A nanobody against a Psychrobacter phospholipid-binding protein

The nanobody covers a patch of β-strands and adjoining loops on a phospholipid-binding protein from Psychrobacter, where hydrophobic side chains lie among negatively charged glutamates. All structures here, and the effects of all substitutions, are computed rather than measured.

The target sequence is: MAKKVPEGQQCLNYNGKSPATPSMTVSNIPTGAESLVFVYNDVSNKRMQHGGHGIVEFALPEGATSAEVPRVFGHTYEVPVGIEMVAEYRNRKGEAGGAYKPPCSGGKNHLYTVDVQAWQGDSVLAETTVEMGRY

The starting nanobody is: QVQLVESGGGLVQAGGSLRLSCAASGFNVRDNTMRWYRQAPGKEREWVAAIIGDSGYTYYADSVKGRFTISRDNAKNTVYLQMNSLKPEDTAVYYCNVFVFDPGGRLYKYWGQGTQVTVSA

This is the structural model for those sequences.
Amino acid sequence: MAKKVPEGQQCLNYNGKSPATPSMTVSNIPTGAESLVFVYNDVSNKRMQHGGHGIVEFALPEGATSAEVPRVFGHTYEVPVGIEMVAEYRNRKGEAGGAYKPPCSGGKNHLYTVDVQAWQGDSVLAETTVEMGRY
Amino acid sequence: QVQLVESGGGLVQAGGSLRLSCAASGFNVRDNTMRWYRQAPGKEREWVAAIIGDSGYTYYADSVKGRFTISRDNAKNTVYLQMNSLKPEDTAVYYCNVFVFDPGGRLYKYWGQGTQVTVSA
């Protein structure tokens, strides 16, 4: 059974309740990583692949091998301490922007993922893709 | 080829102002989030300000809010940092930064070489 997006974590257009990115603890961070970049995707929608739901960067403390990453609330440009926007989410004409767009398919069972990249300078030291769920 | 060149740094007395420029080539500043960072001697590099590519939305670190303004001129492909009410604590090398997607969706990060700002008491 495929994982589902928790009720209330979908976009506000479909009755989300303070929707935000999933809580995430990232472990086994490669030595020398300076930040983590999170690329939020709807892989079932070609226009929303490669960060269509937003891209943020989290600054790592020097020497960190694990991190608890703050949740980023949907539908707002406000981001928590330690998080910076790399790209706002893609919008239809006339929609409000922000750092993170929660799942917004209208219940069409789209698959949502996040790519987690560990960066040092200009280099990606490691990358993994985590399934957020279907909605 | 992506290139970022900062300019406009210098020596200024506390309370003074400077305007930094970041001239960009190889991508359009309109389409990409442009960020300013700074690094003081013996400290980690810290984020200062950003301007979001599509929307032009701006946001700032608490330490500079109300004193610094980020802006852009898309026709000149240049981002600015207007720094007012400068304090000695603002002394640092200032860097601009961008993430750029290639056509295949791969993300690249670029930094400029920096410009020195020194604020005397």
């Amino acid at each position: 059974m495929a994982k589902k997006v928790p009720e209330g974590q979908q976009c506000l257009n479909y009755n989300g309740k303070s929707p935000a990115t999933p809580s995430m603890t990232v472990s086994n961070i490669p030595t020398g990583a300076e930040s983590l970049v999170f690329v939020y995707n709807d892989v079932s929608n070609k226009r929303m692949q490669h960060g269509g739901h937003g891209i943020v960067e989290f600054a790592l403390p020097e020497g960190a091998t694990s991190a608890e990453v703050p949740r980023v609330f949907g539908h707002t440009y406000e981001v928590p301490v330690g998080i910076e926007m790399v790209a706002e989410y893609r919008n239809r004409k006339g929609e409000a922007g922000g750092a993170y767009k929660p799942p917004c398919s209208g219940g069409k069972n789209h698959l949502y993922t996040v790519d987690v990249q560990a960066w040092q300078g200009d280099s990606v030291l490691a990358e993994t893709t985590v399934e957020m769920g279907r909605y | 080829q992506v290139q970022l060149v900062e300019s406009g740094g210098g020596l200024v007395q506390a309370g003074g102002s400077l305007r930094l420029s970041c001239a960009a080539s190889g991508f359009n500043v309109r389409d990409n989030t442009m960020r300013w960072y700074r690094q003081a001697p013996g400290k980690e590099r810290e984020w200062v300000a950003a301007i979001i590519g599509d929307s032009g939305y701006t946001y700032y670190a608490d330490s500079v809010k109300g004193r610094f303004t980020i802006s852009r001129d898309n026709a000149k492909n240049t981002v600015y940092l207007q720094m007012n009410s400068l304090k000695p604590e603002d002394t640092a090398v200032y860097y601009c930064n961008v993430f750029v997607f290639d056509p295949g969706g791969r993300l690249y990060k670029y930094w400029g070489q920096g410009t020195q700002v020194t604020v005397s008491a």

Numbering is sequential along each chain. Of the binder's three variable loops, CDR1 meets the target's Glu57, Glu84 and Val86, CDR2 covers Tyr77, Met85 and Glu88, and CDR3 lies over Val37, Ile55 and Trp119.

Scoring Tyr57→Asp suggests much poorer binding to the target. This CDR2 tyrosine rests against the target's Tyr77 and Met85, and with aspartate the binder cannot be placed reliably. A short, charged side chain probably cannot replace the ring's packing, and tyrosine stays.

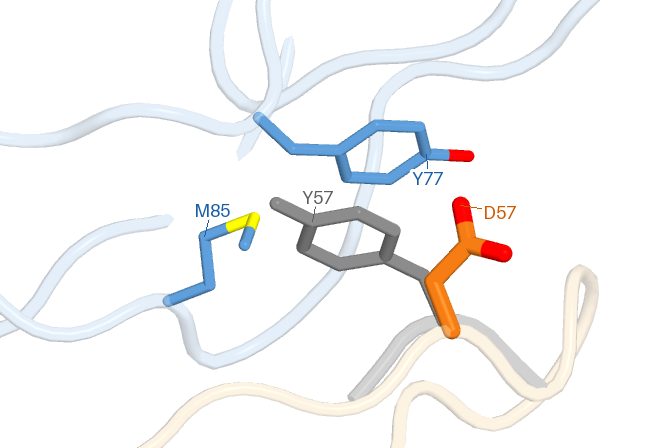
Tyr57→Asp is laid onto the earlier design's pose, with the old side chain gray, the new one orange and the target's Tyr77 and Met85 blue. Dashes in these pictures mark polar contacts in a single prediction; the text goes by what most predictions agree on, which may be fewer bonds.

With Ile52→Lys, the binder is predicted to fall far short of the starting design. The CDR2 isoleucine lies against the target's Met85 and Glu88, whereas the lysine variant has no dependable pose. Despite the nearby glutamate, partly burying a charge may cost too much, and the substitution is dropped.

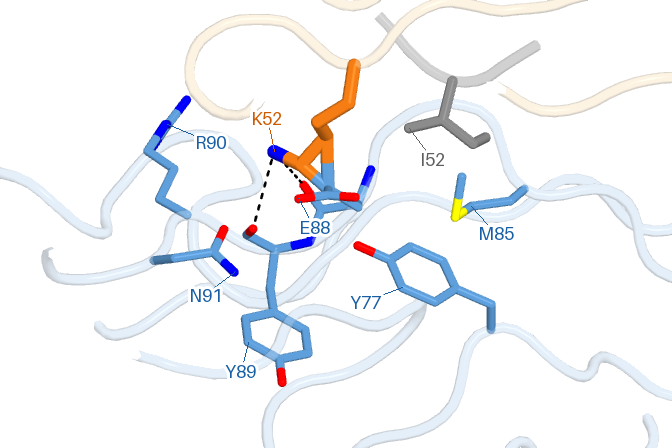
Ile52→Lys is shown with the target's Tyr77, Met85, Glu88 and Arg90.

If the binder undergoes Asp54→Ser/Leu107→Val, the complex is expected to form much less readily. In CDR2, serine replaces a like-charge encounter with the target's Glu88 by a hydrogen bond. In CDR3, however, valine only grazes the target's Trp119, which leucine packs against, and binder Ser55 loses its hydrogen bond to target Tyr77. These losses may outweigh the gain, but the substitutions cannot be judged separately. Neither is kept.

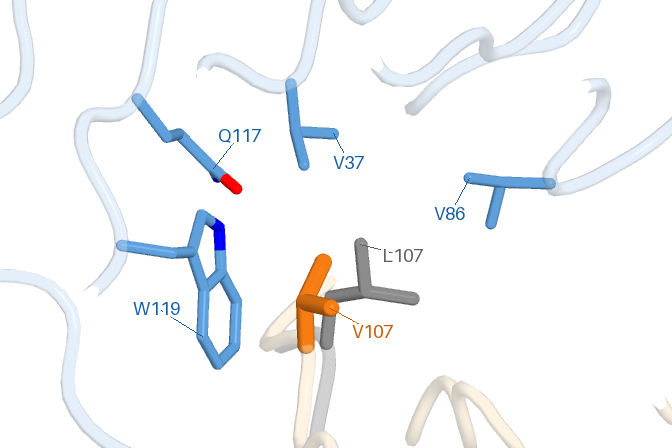
Leu107→Val is shown with the target's Val37, Val86, Gln117 and Trp119.

Scoring Gly104→Thr suggests essentially unchanged binding. This CDR3 glycine just brushes the target's His50, and threonine makes no lasting contact, so little seems at stake. Glycine remains.

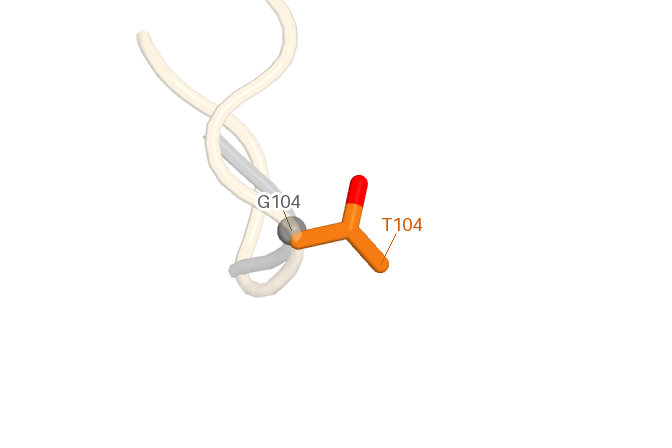
Gly104→Thr is shown with no target residue near enough to draw.

Carrying Tyr57→Arg, the binder is predicted to underperform the starting design by a wide margin. The ring that meets the target's Tyr77 and Met85 is gone, and no convincing pose emerges. Since both charges fare badly here, aromatic packing is probably what matters, and tyrosine stays.

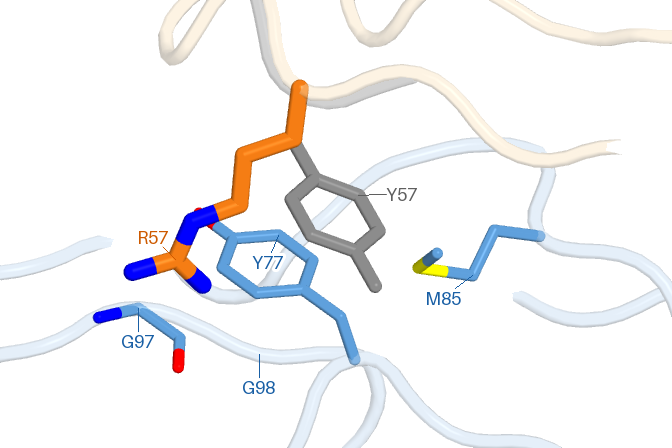
Tyr57→Arg is laid onto the earlier design's pose beside the target's Tyr77 and Met85.

After Arg35→Leu, the complex is expected to form far less readily. This CDR1 arginine makes salt bridges with the target's Glu57 and Glu84. Leucine can pair with neither carboxylate, which may explain why the variant's placement is uncertain. Arginine is retained.

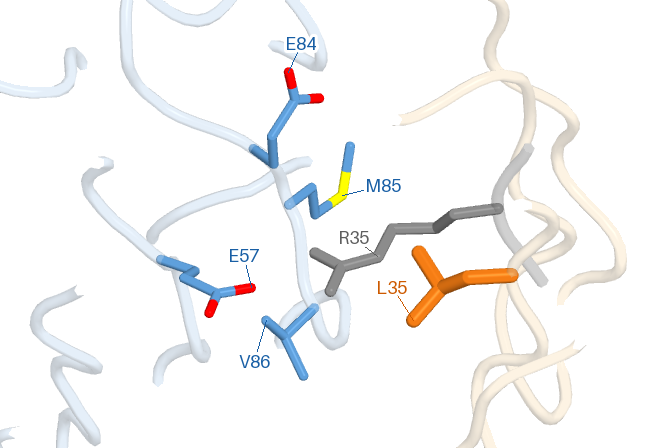
Arg35→Leu is shown with the target's Glu57, Glu84, Met85 and Val86.

Scoring Asp54→Lys suggests better binding. Aspartate holds a negative charge near the target's Glu88, while lysine hydrogen-bonds to that residue through its own backbone. Binder Tyr59 also moves its hydrogen bond from the backbone of target Met85 to that of Tyr77, and packs against that tyrosine. No new salt bridge appears, so relief of repulsion is a plausible reason. This becomes the best design so far.

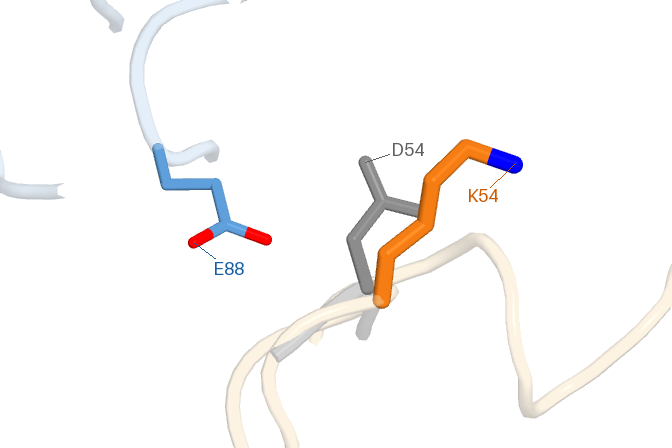
Asp54→Lys is shown with the target's Glu88.

With Gly53→Pro, the binder is predicted to trail far behind the best design so far. The CDR2 glycine lightly touches the target's Glu88; proline makes no consistent contact, and neighbouring binder Lys54 loses its backbone hydrogen bond to Glu88. Proline restricts backbone angles and may distort this turn, so glycine stays.

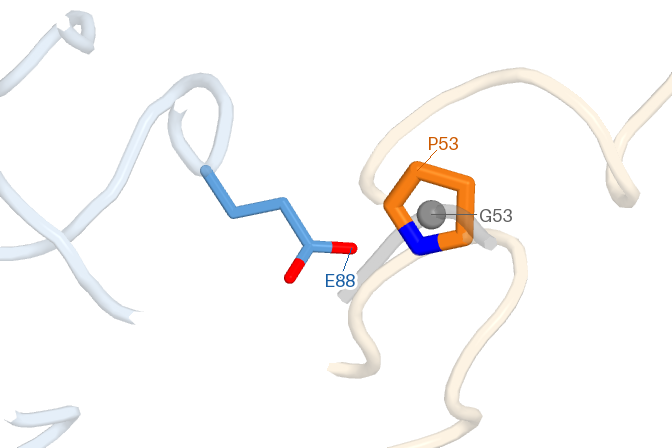
Gly53→Pro is shown with the target's Glu88.

If the binder undergoes Gly104→His/Leu107→Tyr, the complex is expected to form much less readily. Histidine, like glycine, only skims the target's His50. Leucine, in this design, loosely touches the target's Val37, Val39, Gln117 and Trp119, while tyrosine packs against Val39 and Ile55 and hydrogen-bonds to the His50 backbone. In CDR2, Lys54 loses its bond to target Glu88, Tyr57 gains packing against target Met85, and Tyr59 swings from target Tyr77 back to Met85. Local gains may thus disturb the fit elsewhere, though neither substitution can be singled out. Both are discarded.

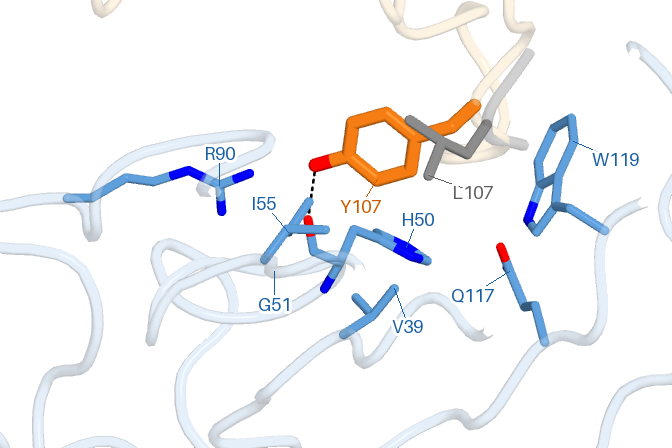
Leu107→Tyr is shown with the target's Val39, His50, Ile55 and Trp119.

Scoring Phe101→Leu suggests improved binding. The CDR3 phenylalanine presses against the target's His50 and Ile55, whereas leucine just reaches His50 and Arg90. Binder Tyr59 again leaves target Tyr77 for the Met85 backbone. These contacts do not explain the gain. Leu101 joins Lys54 in the best design so far.

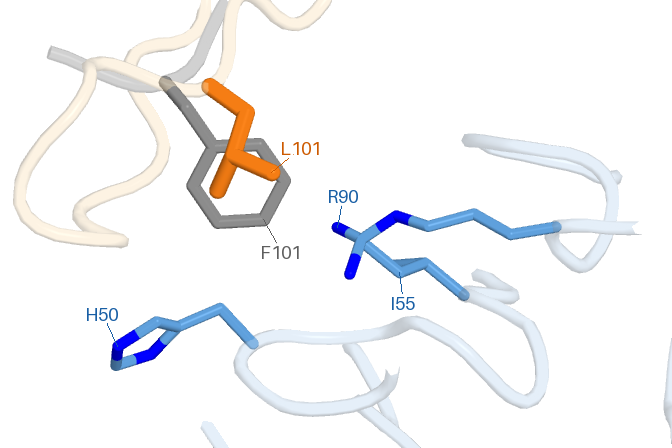
Phe101→Leu is shown with the target's His50, Ile55 and Arg90.

Given Tyr108→Arg, the binder is predicted to perform much like the best design so far. Either CDR3 side chain only grazes the target's Trp119. Binder Gly105 gains a backbone hydrogen bond to target His50, and binder Tyr59 shifts toward target Tyr77, without evident net benefit. The substitution is not carried forward.

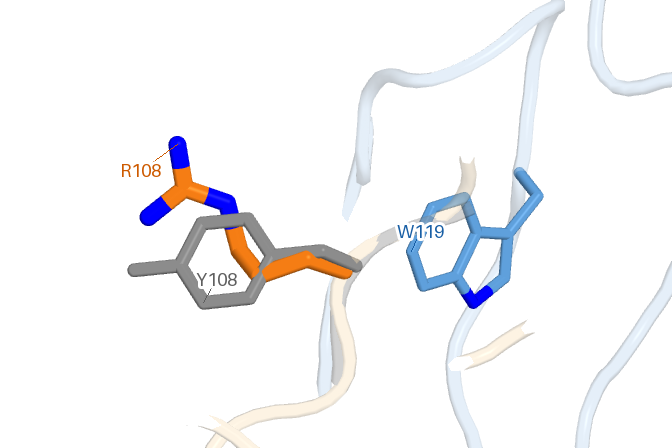
Tyr108→Arg is shown with the target's Trp119.

After Phe99→Thr/Lys109→Ile, the complex is expected to form far less readily. In CDR3, Phe99 nestles among the target's Val37, Glu57, Val86 and Trp119. Binder Lys109 forms a salt bridge with target Glu57, lies along Trp119 and hydrogen-bonds to the Gly121 backbone. The variant has no reliable pose, perhaps from lost packing, lost charge pairing or both. The original residues stay.

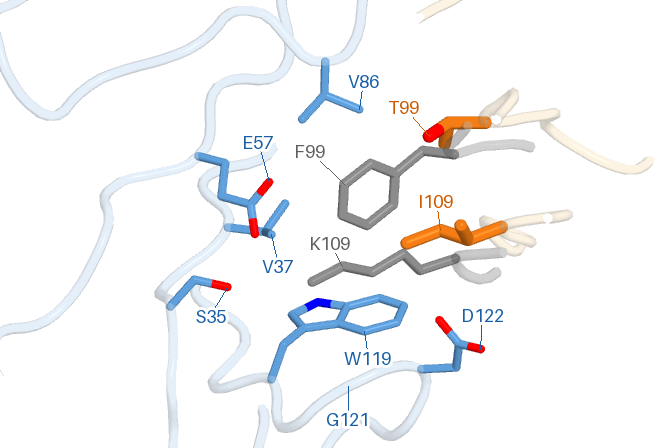
Phe99→Thr/Lys109→Ile is shown with the target's Val37, Glu57, Val86, Trp119 and Gly121.

Scoring Tyr59→Asp suggests little change in binding. This CDR2 tyrosine packs against the target's Met85 and bonds to its backbone, while aspartate merely brushes target Val79. The tyrosine's shifting partners in earlier rounds may indicate that its contacts contribute little. The best design so far is unchanged.

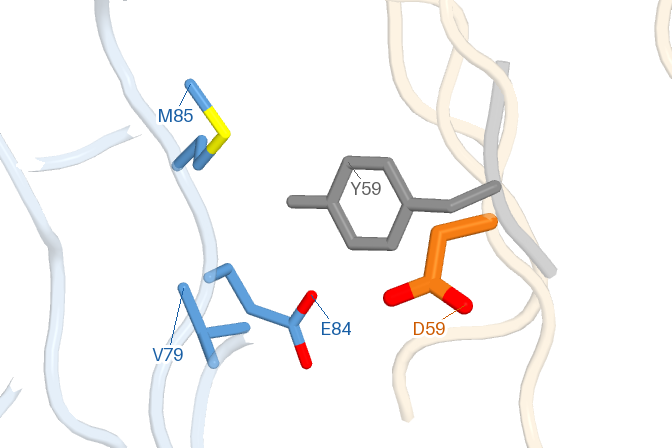
Tyr59→Asp is shown with the target's Val79, Glu84 and Met85.

With Asn32→Tyr/Ile52→Met, the binder is predicted to outperform the best design so far. Position 32 in CDR1 has no stable target contact before or after, and methionine meets the target's Tyr77, Met85 and Glu88 just as isoleucine does at this stage. Flexible methionine might fit more snugly, or tyrosine might act indirectly, but the contacts do not settle this. Both are kept.

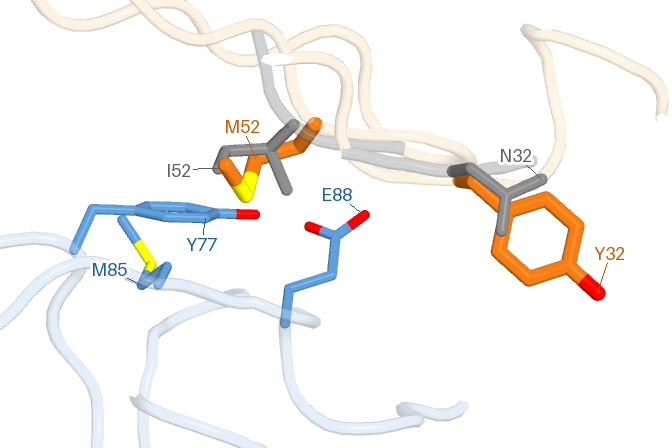
Asn32→Tyr/Ile52→Met is shown with the target's Tyr77, Met85 and Glu88.

If the binder undergoes Met52→His, the complex is expected to form much less readily. Of methionine's target partners Tyr77, Met85 and Glu88, histidine keeps only Met85, and binder Ser55 loses its backbone hydrogen bond to Glu88. A rigid, polar ring seems ill suited to a site that accepts isoleucine and methionine but disfavors lysine. Methionine stays.

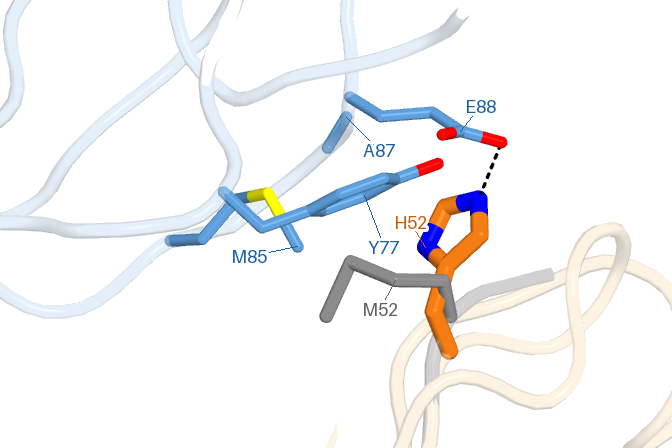
Met52→His is shown with the target's Tyr77, Met85, Ala87 and Glu88.

The best design overall carries Asn32→Tyr/Ile52→Met/Asp54→Lys/Phe101→Leu. It is predicted to bind far better than the starting nanobody, and its interface is modelled with confidence.

Its sequence is: QVQLVESGGGLVQAGGSLRLSCAASGFNVRDYTMRWYRQAPGKEREWVAAIMGKSGYTYYADSVKGRFTISRDNAKNTVYLQMNSLKPEDTAVYYCNVFVLDPGGRLYKYWGQGTQVTVSA

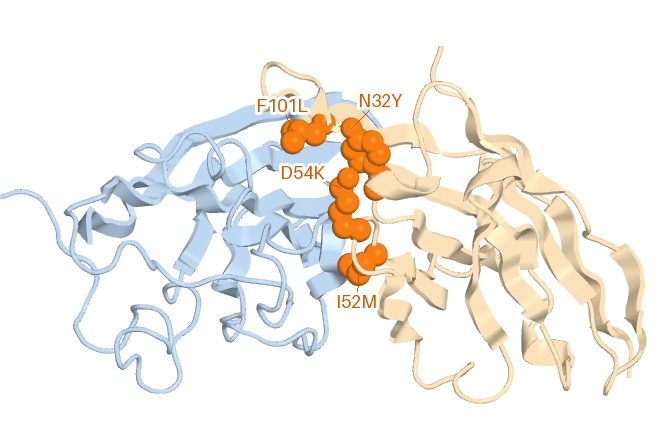
The whole final complex is shown with the target pale blue, the binder pale orange and side chains that differ from the start as orange spheres.

Against this target, the predictions favor hydrophobic packing flanked by positive charge. Over the target's Tyr77 and Met85, they favor a nonpolar chain at binder position 52 and an aromatic ring at 57. Beside target Glu88, they favor a binder turn of Gly53, Lys54 and hydrogen-bonding Ser55. Binder Arg35 and Lys109 pair with target Glu57, while binder Phe99 and Leu107 cover the patch around target Trp119, although the evidence for 99, 107 and 109 comes only from paired substitutions.

Leucine is preferred to phenylalanine at binder position 101, and positions 59, 104 and 108 each tolerate the single substitution tried. The predictions argue against charge at 57, lysine or histidine at 52, proline at 53, an acid at 54, and stripping away the basic residues that face the target's glutamates.